# Mutational analysis of a nanobody against a bacterial HD domain-containing protein

The target was a bacterial HD domain-containing protein: MTHKDTQSDHQPALLERALEIAVQAHLGQRDKAGAPYLFHPVKLALQAESEEAMIVALLHDVVEDADEEWSFEDLREEGFTPTVVEALRCLTKADDEHGTDAGYAKFIQRIKGNKLARRVKLLDLADNMNLLRLETLSEKDLSRQAKYHRAWQELQGD

The starting nanobody, numbered sequentially rather than by an antibody scheme, was: QVQLVESGGGLVQAGASLRLSCAASGSIRSFVSNIMGWYRQAPGKQRELVAAIGRGGKKTNYADSVKGRFTISRDRAKNMVYLQMNSLKPEDTAVYYCNFNGLYNFVGYSSWGQGTQVTVSS

Here is the predicted structure of the unmutated complex.
Amino acid sequence: MTHKDTQSDHQPALLERALEIAVQAHLGQRDKAGAPYLFHPVKLALQAESEEAMIVALLHDVVEDADEEWSFEDLREEGFTPTVVEALRCLTKADDEHGTDAGYAKFIQRIKGNKLARRVKLLDLADNMNLLRLETLSEKDLSRQAKYHRAWQELQGD
Amino acid sequence: QVQLVESGGGLVQAGASLRLSCAASGSIRSFVSNIMGWYRQAPGKQRELVAAIGRGGKKTNYADSVKGRFTISRDRAKNMVYLQMNSLKPEDTAVYYCNFNGLYNFVGYSSWGQGTQVTVSS
Repeated sequence: MTHKDTQSDHQPALLERALEIAVQAHLGQRDKAGAPYLFHPVKLALQAESEEAMIVALLHDVVEDADEEWSFEDLREEGFTPTVVEALRCLTKADDEHGTDAGYAKFIQRIKGNKLARRVKLLDLADNMNLLRLETLSEKDLSRQAKYHRAWQELQGD
Repeated sequence: QVQLVESGGGLVQAGASLRLSCAASGSIRSFVSNIMGWYRQAPGKQRELVAAIGRGGKKTNYADSVKGRFTISRDRAKNMVYLQMNSLKPEDTAVYYCNFNGLYNFVGYSSWGQGTQVTVSS
């Protein structure tokens, strides 16, 4: 049998690579309810309507996780397209967007301007508004839900 | 193609320390982009994960049998992963290997190296 290089050098498809990165970045992380955080990006990916949206959903919190030190350039070097990486950049809060209503509004407006980021953020907001995971609803929970719902309505409208 | 070469093993008495090194060469992007692990295989036993370290060098995981005694670390700039082994016990005797750790990493597409022998006498 003649030697063939294709058997030894197969790289995973980009969707499979995105899942691998997400697993590695989020392994051991827990959400507010104590469940594995990894289920969040996976759930969003399963609801996405295109391969690009699935990839963005899987990776949307990876750069923000400083412990793994992923940058947007690192993701480009992995082979993710400029379209995917631009959506990820839109979905990643800048330093001045944390902790204030004005910063959050700036973040949502940036997302609104990118079709792929917008579609993924709508899925993210819908998941965050799933109250059935909470045993009780505090005043803080209700305030956060109102913020999410306003963002969701903003991203639905033009 | 990435090559991973282990070193730093030896014969020591119980209670001693050793530091293992794993040097990556060749097409190193897979090494710098992935979780890395140290594994060991004692005679007659299956290979087992001893420690794992995330891409950034901060997230670590250890087998229960080595927690508090072993420390994994990495230097992505130098293409190195290390395993500091303190308070060694006879049951730590094994061949130690480094390799990728993850769901879709290239563990199944890369061969295991020769490893480095650690022997701990009582």

All structures and binding outcomes described here were predicted, not measured.

## Tyr104Gln

On assessment, Tyr104Gln appeared to hurt predicted binding severely. In the starting design, which remained the reference, CDR3 Tyr104 lay against target Glu16 and hydrogen-bonded through its backbone to target Glu20. The variant could not be placed reliably. Glutamine retains the backbone groups, so the loss of a hydrophobic side chain was the likelier cause.

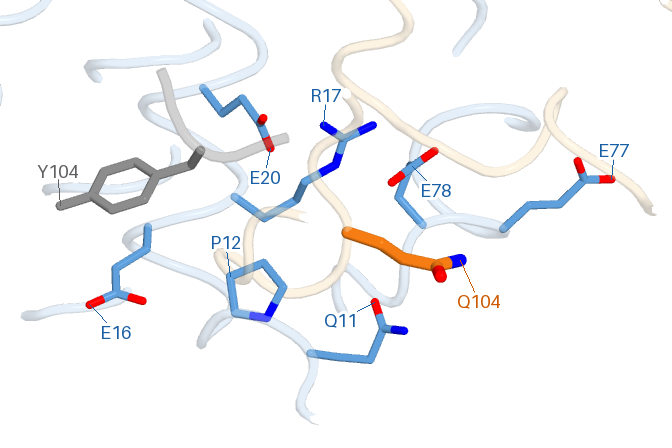
Tyr104Gln overlaid on the reference pose near target Glu16 and Glu20, with the old side chain gray, the new one orange and target residues blue. Here and below, any dashes link polar atoms that lie close in one sampled model; the text follows the consensus of the predictions, so the two can differ.

## Arg55Leu, Tyr104Met and Tyr109Thr

When Arg55Leu, Tyr104Met and Tyr109Thr were introduced, predicted affinity fell sharply, and no credible complex emerged. CDR2 Arg55 had formed a salt bridge with target Asp74, rested on Trp70 and hydrogen-bonded to the backbone of Glu68 and Glu69. Leucine cannot supply those polar interactions, although replacing the tyrosines that touched target Glu16 and His10 may also have contributed.

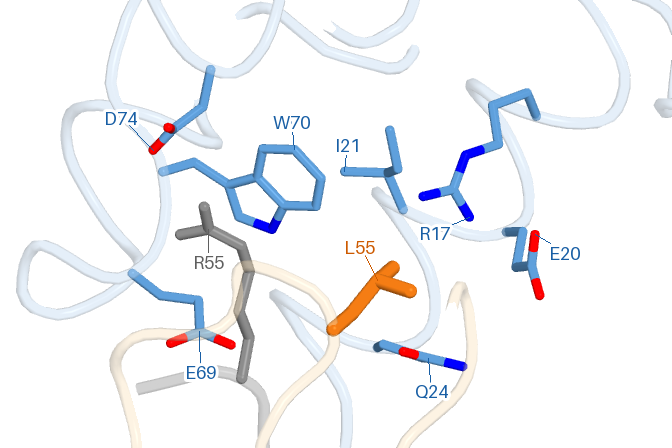
Arg55Leu beside target Glu69, Trp70 and Asp74.

## Ser33Gly and Leu103Phe

The binder bearing Ser33Gly and Leu103Phe underperformed the reference in prediction. CDR1 Ser33 had hydrogen-bonded to target Arg17 and Glu78, whereas in a shifted pose the Gly33 backbone bonded to Glu68. Phe103 lay against target Gln24, where leucine had only grazed Glu20. Binder Ser30 and Val32 gained contacts, but these apparently did not offset those lost by Arg29, Asn34 and Ile35.

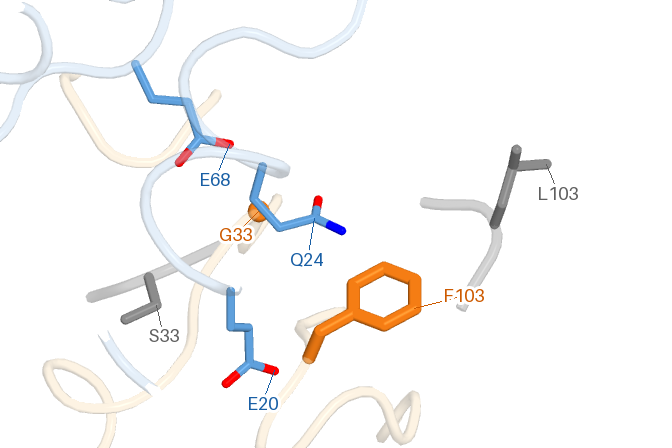
Ser33Gly and Leu103Phe near target Glu20, Gln24 and Glu68, with the reference overlaid on the new pose.

## Leu103Val and Tyr104Leu

All told, the Leu103Val and Tyr104Leu variant was predicted to bind more strongly, and it became the reference. Val103 made no persistent contact, while Leu104 exchanged the tyrosine's contacts for packing against target Leu27 and a backbone hydrogen bond to Gln24. The pose shifted, allowing binder Phe106 to engage target Leu19 and Glu20, and the binder's Ile35 backbone to bond to target Gln24. Smaller hydrophobic residues may have let CDR3 settle against the target helix, though neither mutation was tested alone.

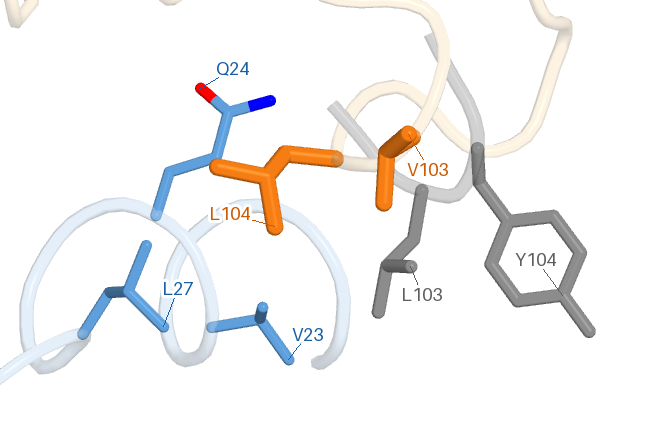
Leu103Val and Tyr104Leu near target Val23, Gln24 and Leu27, with the earlier binder overlaid on the new pose.

## Gly54Gln and Asn105Phe

Examined in silico, Gly54Gln with Asn105Phe looked like a major downgrade, with no dependable pose. Binder Gly54 had only brushed target Glu68, as had binder Asn105 the target's Glu20 and Gln24. Such marginal contacts did not explain the loss; the larger side chains may have lacked room or distorted their loops.

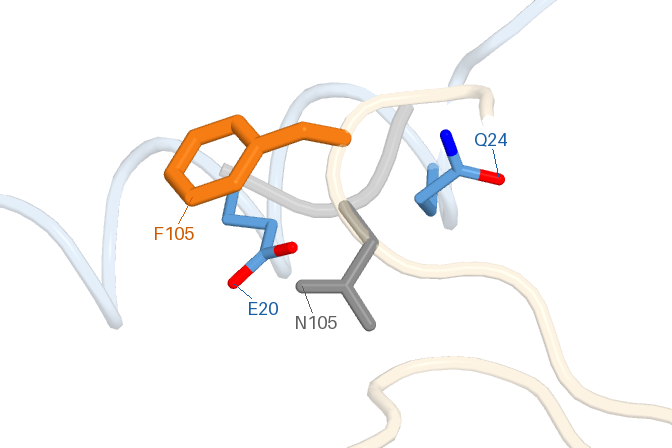
Asn105Phe beside target Glu20 and Gln24.

## Ser33Asn

The Ser33Asn variant probably bound more strongly, according to the prediction, and was carried forward. Asn33 kept serine's backbone hydrogen bond to target Arg17 and its hydrogen bond to Glu78, while adding packing against Trp70 and Glu78. The larger amide seemed to fill this site better without sacrificing polarity.

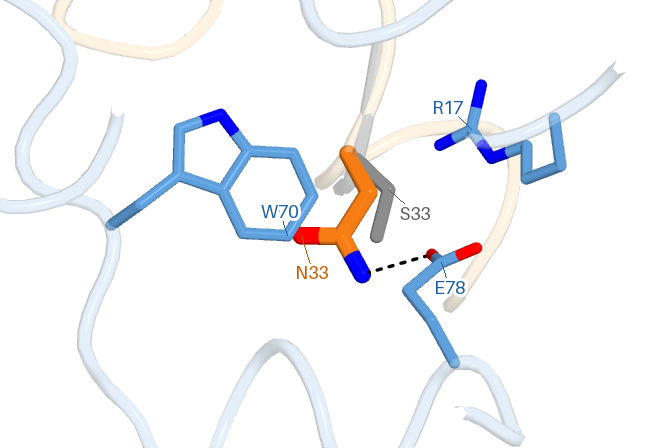
Ser33Asn among target Arg17, Trp70 and Glu78.

## Gly102Asn

On assessment, Gly102Asn seemed to hurt predicted binding. Glycine had made no lasting contact, whereas Asn102 lay against target Glu20 and hydrogen-bonded to Gln24, and nearby CDR3 residues gained packing. However, the binder's Ile35 backbone lost its bond to target Gln24, suggesting that the new amide displaced a more useful interaction.

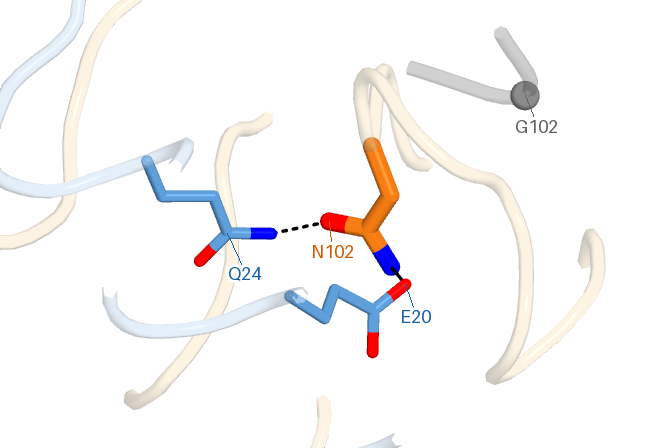
Gly102Asn near target Glu20 and Gln24, with the reference overlaid on the new pose.

## Arg55Lys, Gly56Asn and Leu104Glu

With Arg55Lys, Gly56Asn and Leu104Glu in the binder, computed affinity dropped steeply and the pose became uncertain. Lysine preserved the charge facing target Asp74, but lacks the guanidinium group suited to bonding the neighbouring backbone as well. Gly56 had skirted target residues Asp67 to Glu69, and Leu104 had bonded through its backbone to target Gln24. An acid at position 104 may also have been repelled by this acidic surface.

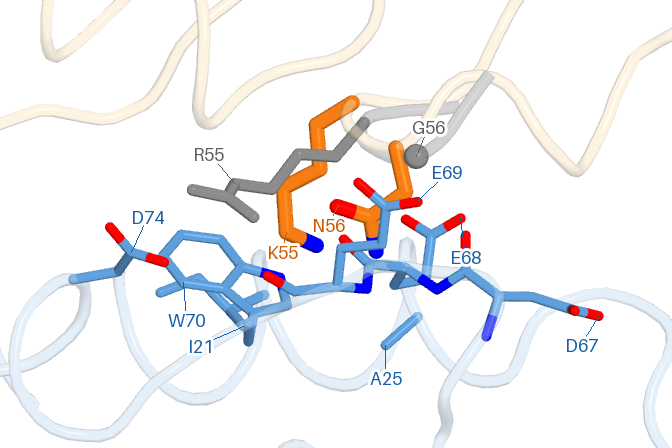
Arg55Lys and Gly56Asn overlaid on the reference pose near target Asp67, Glu68, Glu69, Trp70 and Asp74.

## Arg29Glu, Ile35Val and Gly54Asn

The binder carrying Arg29Glu, Ile35Val and Gly54Asn fell far short of the reference in prediction and had no well-defined pose. Arg29 had rested on target Glu77 and bonded to its backbone, so glutamate plausibly introduced repulsion. Shortening Ile35 against target Gln24, or enlarging Gly54 beside target Glu68, could also have mattered.

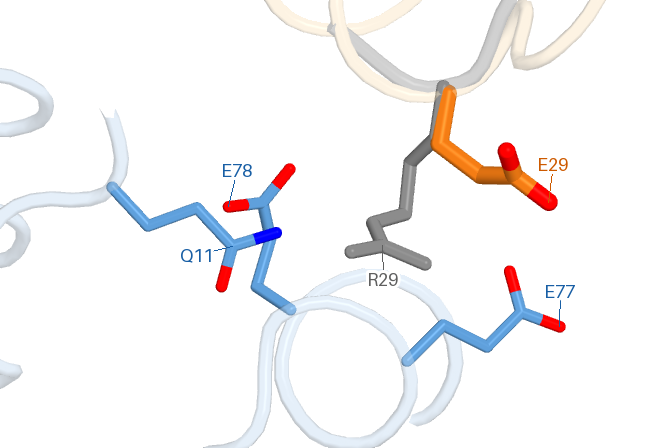
Arg29Glu overlaid on the reference pose near target Glu77 and Glu78.

## Ile35Asn and Gly56Tyr

Overall, the Ile35Asn and Gly56Tyr variant was expected to bind much more weakly, and its placement was unresolved. Asparagine replaced the nonpolar side chain that had lain against target Gln24. Tyrosine added bulk where glycine had only skimmed the target's acidic loop, and either change might have disrupted the fit.

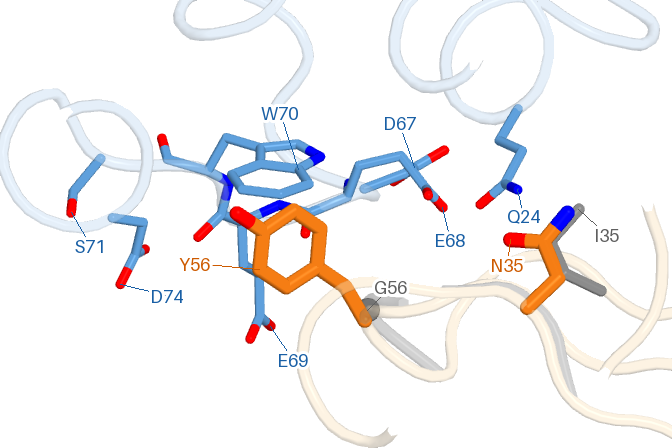
Ile35Asn and Gly56Tyr overlaid on the reference pose near target Gln24, Asp67, Glu68 and Glu69.

## Asn33Ser, Lys58Tyr and Phe106Met

Checked computationally, the combination of Asn33Ser, Lys58Tyr and Phe106Met was a large step backward and gave no trustworthy complex. It reversed the earlier gain at position 33, removed a positive charge beside target Asp67, and replaced the ring that had covered target Glu16, Leu19 and Glu20. The individual costs could not be separated.

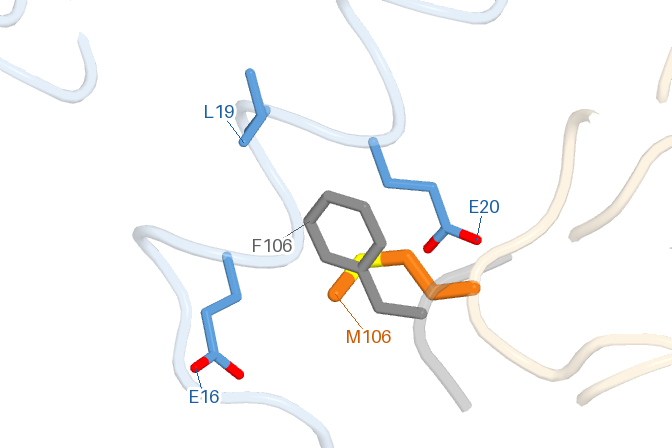
Phe106Met beside target Glu16, Leu19 and Glu20.

## Val107Ile

The Val107Ile variant was predicted to bind about as strongly as the reference, which was retained. Valine had touched target His10, whereas isoleucine touched Glu20, apparently an even exchange.

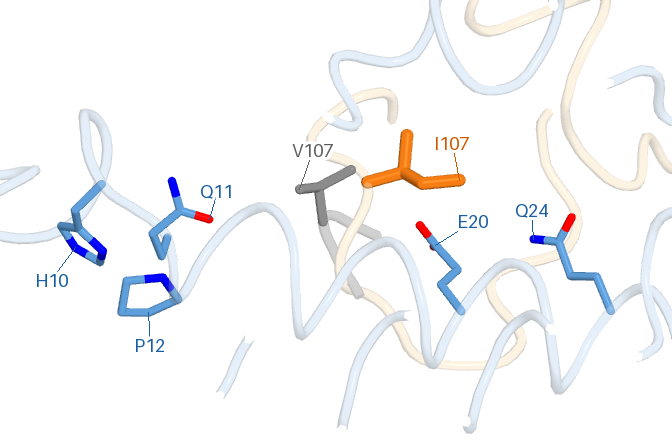
Val107Ile near target His10, Gln11, Pro12 and Glu20.

## Gly54Arg and Asn105Asp

On assessment, Gly54Arg with Asn105Asp appeared to impair predicted binding greatly, leaving no reliable pose. Binder Asn105 by then hydrogen-bonded to target Gln24, and aspartate would remove its amide donor while placing negative charge near target Glu20. Arginine might have complemented target Glu68, which Gly54 had grazed, but perhaps did not fit.

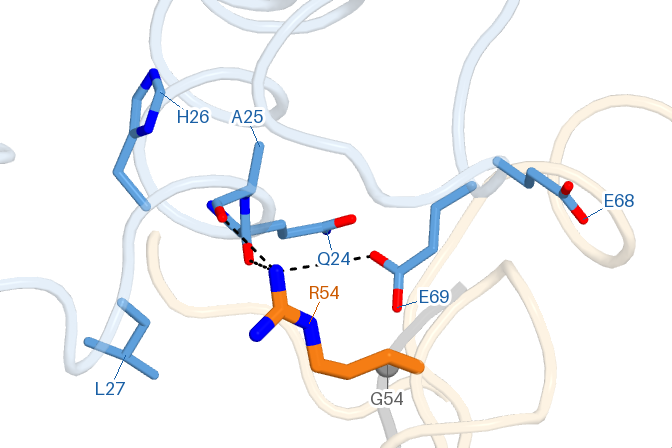
Gly54Arg near target Gln24, Ala25, Glu68 and Glu69.

## Ile35Pro, Gly102Asn and Tyr109Arg

When Ile35Pro, Gly102Asn and Tyr109Arg were introduced, predicted affinity rose, and the variant became the reference. Tyr109 no longer had a stable contact, whereas Arg109 formed a salt bridge with target Glu20, despite lying near the like-charged Arg17. Pro35 still packed against target Gln24, without isoleucine's backbone bond, and Asn102 only grazed that residue. Binder Lys59 gained a bond to the target's Gln24 backbone, and binder Val103 and Leu104 gained packing against target Val23 and Leu19, although binder Asn34 lost its bond to Gln24.

Because Gly102Asn alone had been unfavourable, the gain presumably depended on the salt bridge, the rigidity of proline or the combination as a whole.

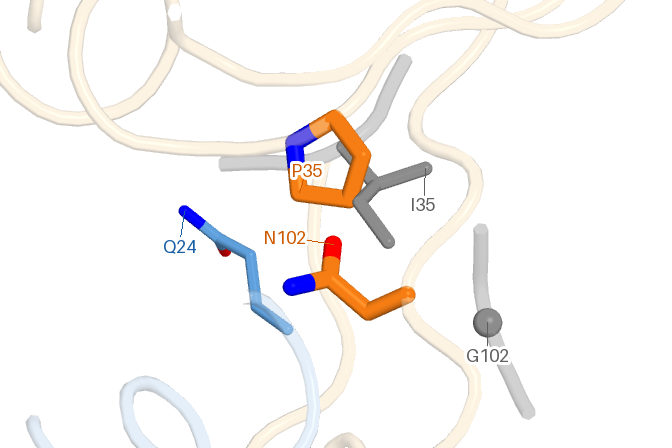
Ile35Pro and Gly102Asn beside target Gln24.

## Asn34Ala and Arg55Tyr

The binder bearing Asn34Ala and Arg55Tyr performed far below the reference in prediction and could not be positioned with confidence. Alanine removed the amide of a residue that had hydrogen-bonded to target Arg17. Tyrosine might still rest on target Trp70, but could not reproduce arginine's salt bridge with Asp74.

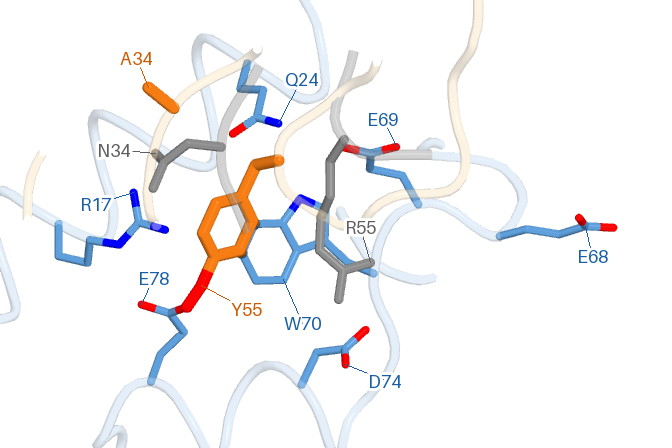
Asn34Ala and Arg55Tyr near target Arg17, Glu68, Glu69, Trp70 and Asp74.

## Pro35Ile, Val103Trp and Leu104Phe

All told, the Pro35Ile, Val103Trp and Leu104Phe variant was predicted to bind far more weakly. Ile35, like proline, lay against target Gln24. Trp103 kept target Val23 but lost Leu27, while Phe104 kept target Leu19 and Glu20 but lost Val23. Binder Phe106 also parted from target Leu19. The rings may have crowded CDR3, although these modest changes did not fully explain so large a decline.

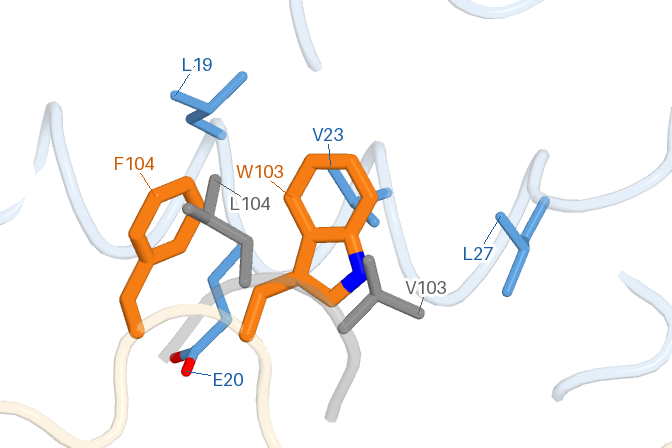
Val103Trp and Leu104Phe near target Leu19, Glu20, Val23 and Leu27.

## The resulting design and the target's preferences

The best design carried Ser33Asn, Ile35Pro, Gly102Asn, Leu103Val, Tyr104Leu and Tyr109Arg. It was predicted to be far better than the starting nanobody, with a confidently modelled interface.

Its sequence was: QVQLVESGGGLVQAGASLRLSCAASGSIRSFVNNPMGWYRQAPGKQRELVAAIGRGGKKTNYADSVKGRFTISRDRAKNMVYLQMNSLKPEDTAVYYCNFNNVLNFVGRSSWGQGTQVTVSS

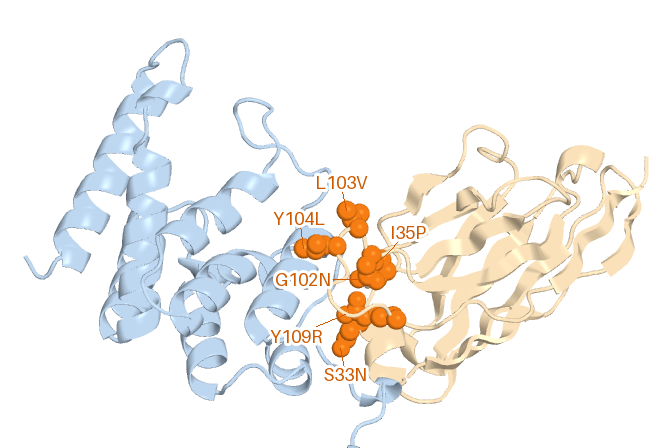
The final complex, with the target pale blue, the binder pale orange and side chains that differ from the start as orange spheres.

The predictions favoured positive side chains opposite the target's acidic stretch from Asp65 to Glu78. Binder Arg55 paired with target Asp74, Lys59 with Asp65, and Lys58 and framework Arg76 with Glu69, while binder Arg29 lay against target Glu77. Asparagines at binder positions 33 and 34 bonded to target Arg17, and Asn33, which also reached Trp70 and Glu78, was the only gain traced to a single mutation.

Along the target helix, the predictions favoured moderately sized aliphatic residues at binder positions 103 and 104, covering target Leu19, Val23 and Leu27, with binder Phe106 alongside. The best design also placed nonpolar Pro35 against target Gln24 and Arg109 opposite target Glu20, while binder position 107 had accepted valine or isoleucine.

The predictions argued against replacing binder Arg55, enlarging Gly54 or Gly56, adding acidic residues, making position 104 polar, or placing aromatic rings at both 103 and 104. Most of these cautions came from combined mutations, and so indicated likely liabilities rather than isolated effects.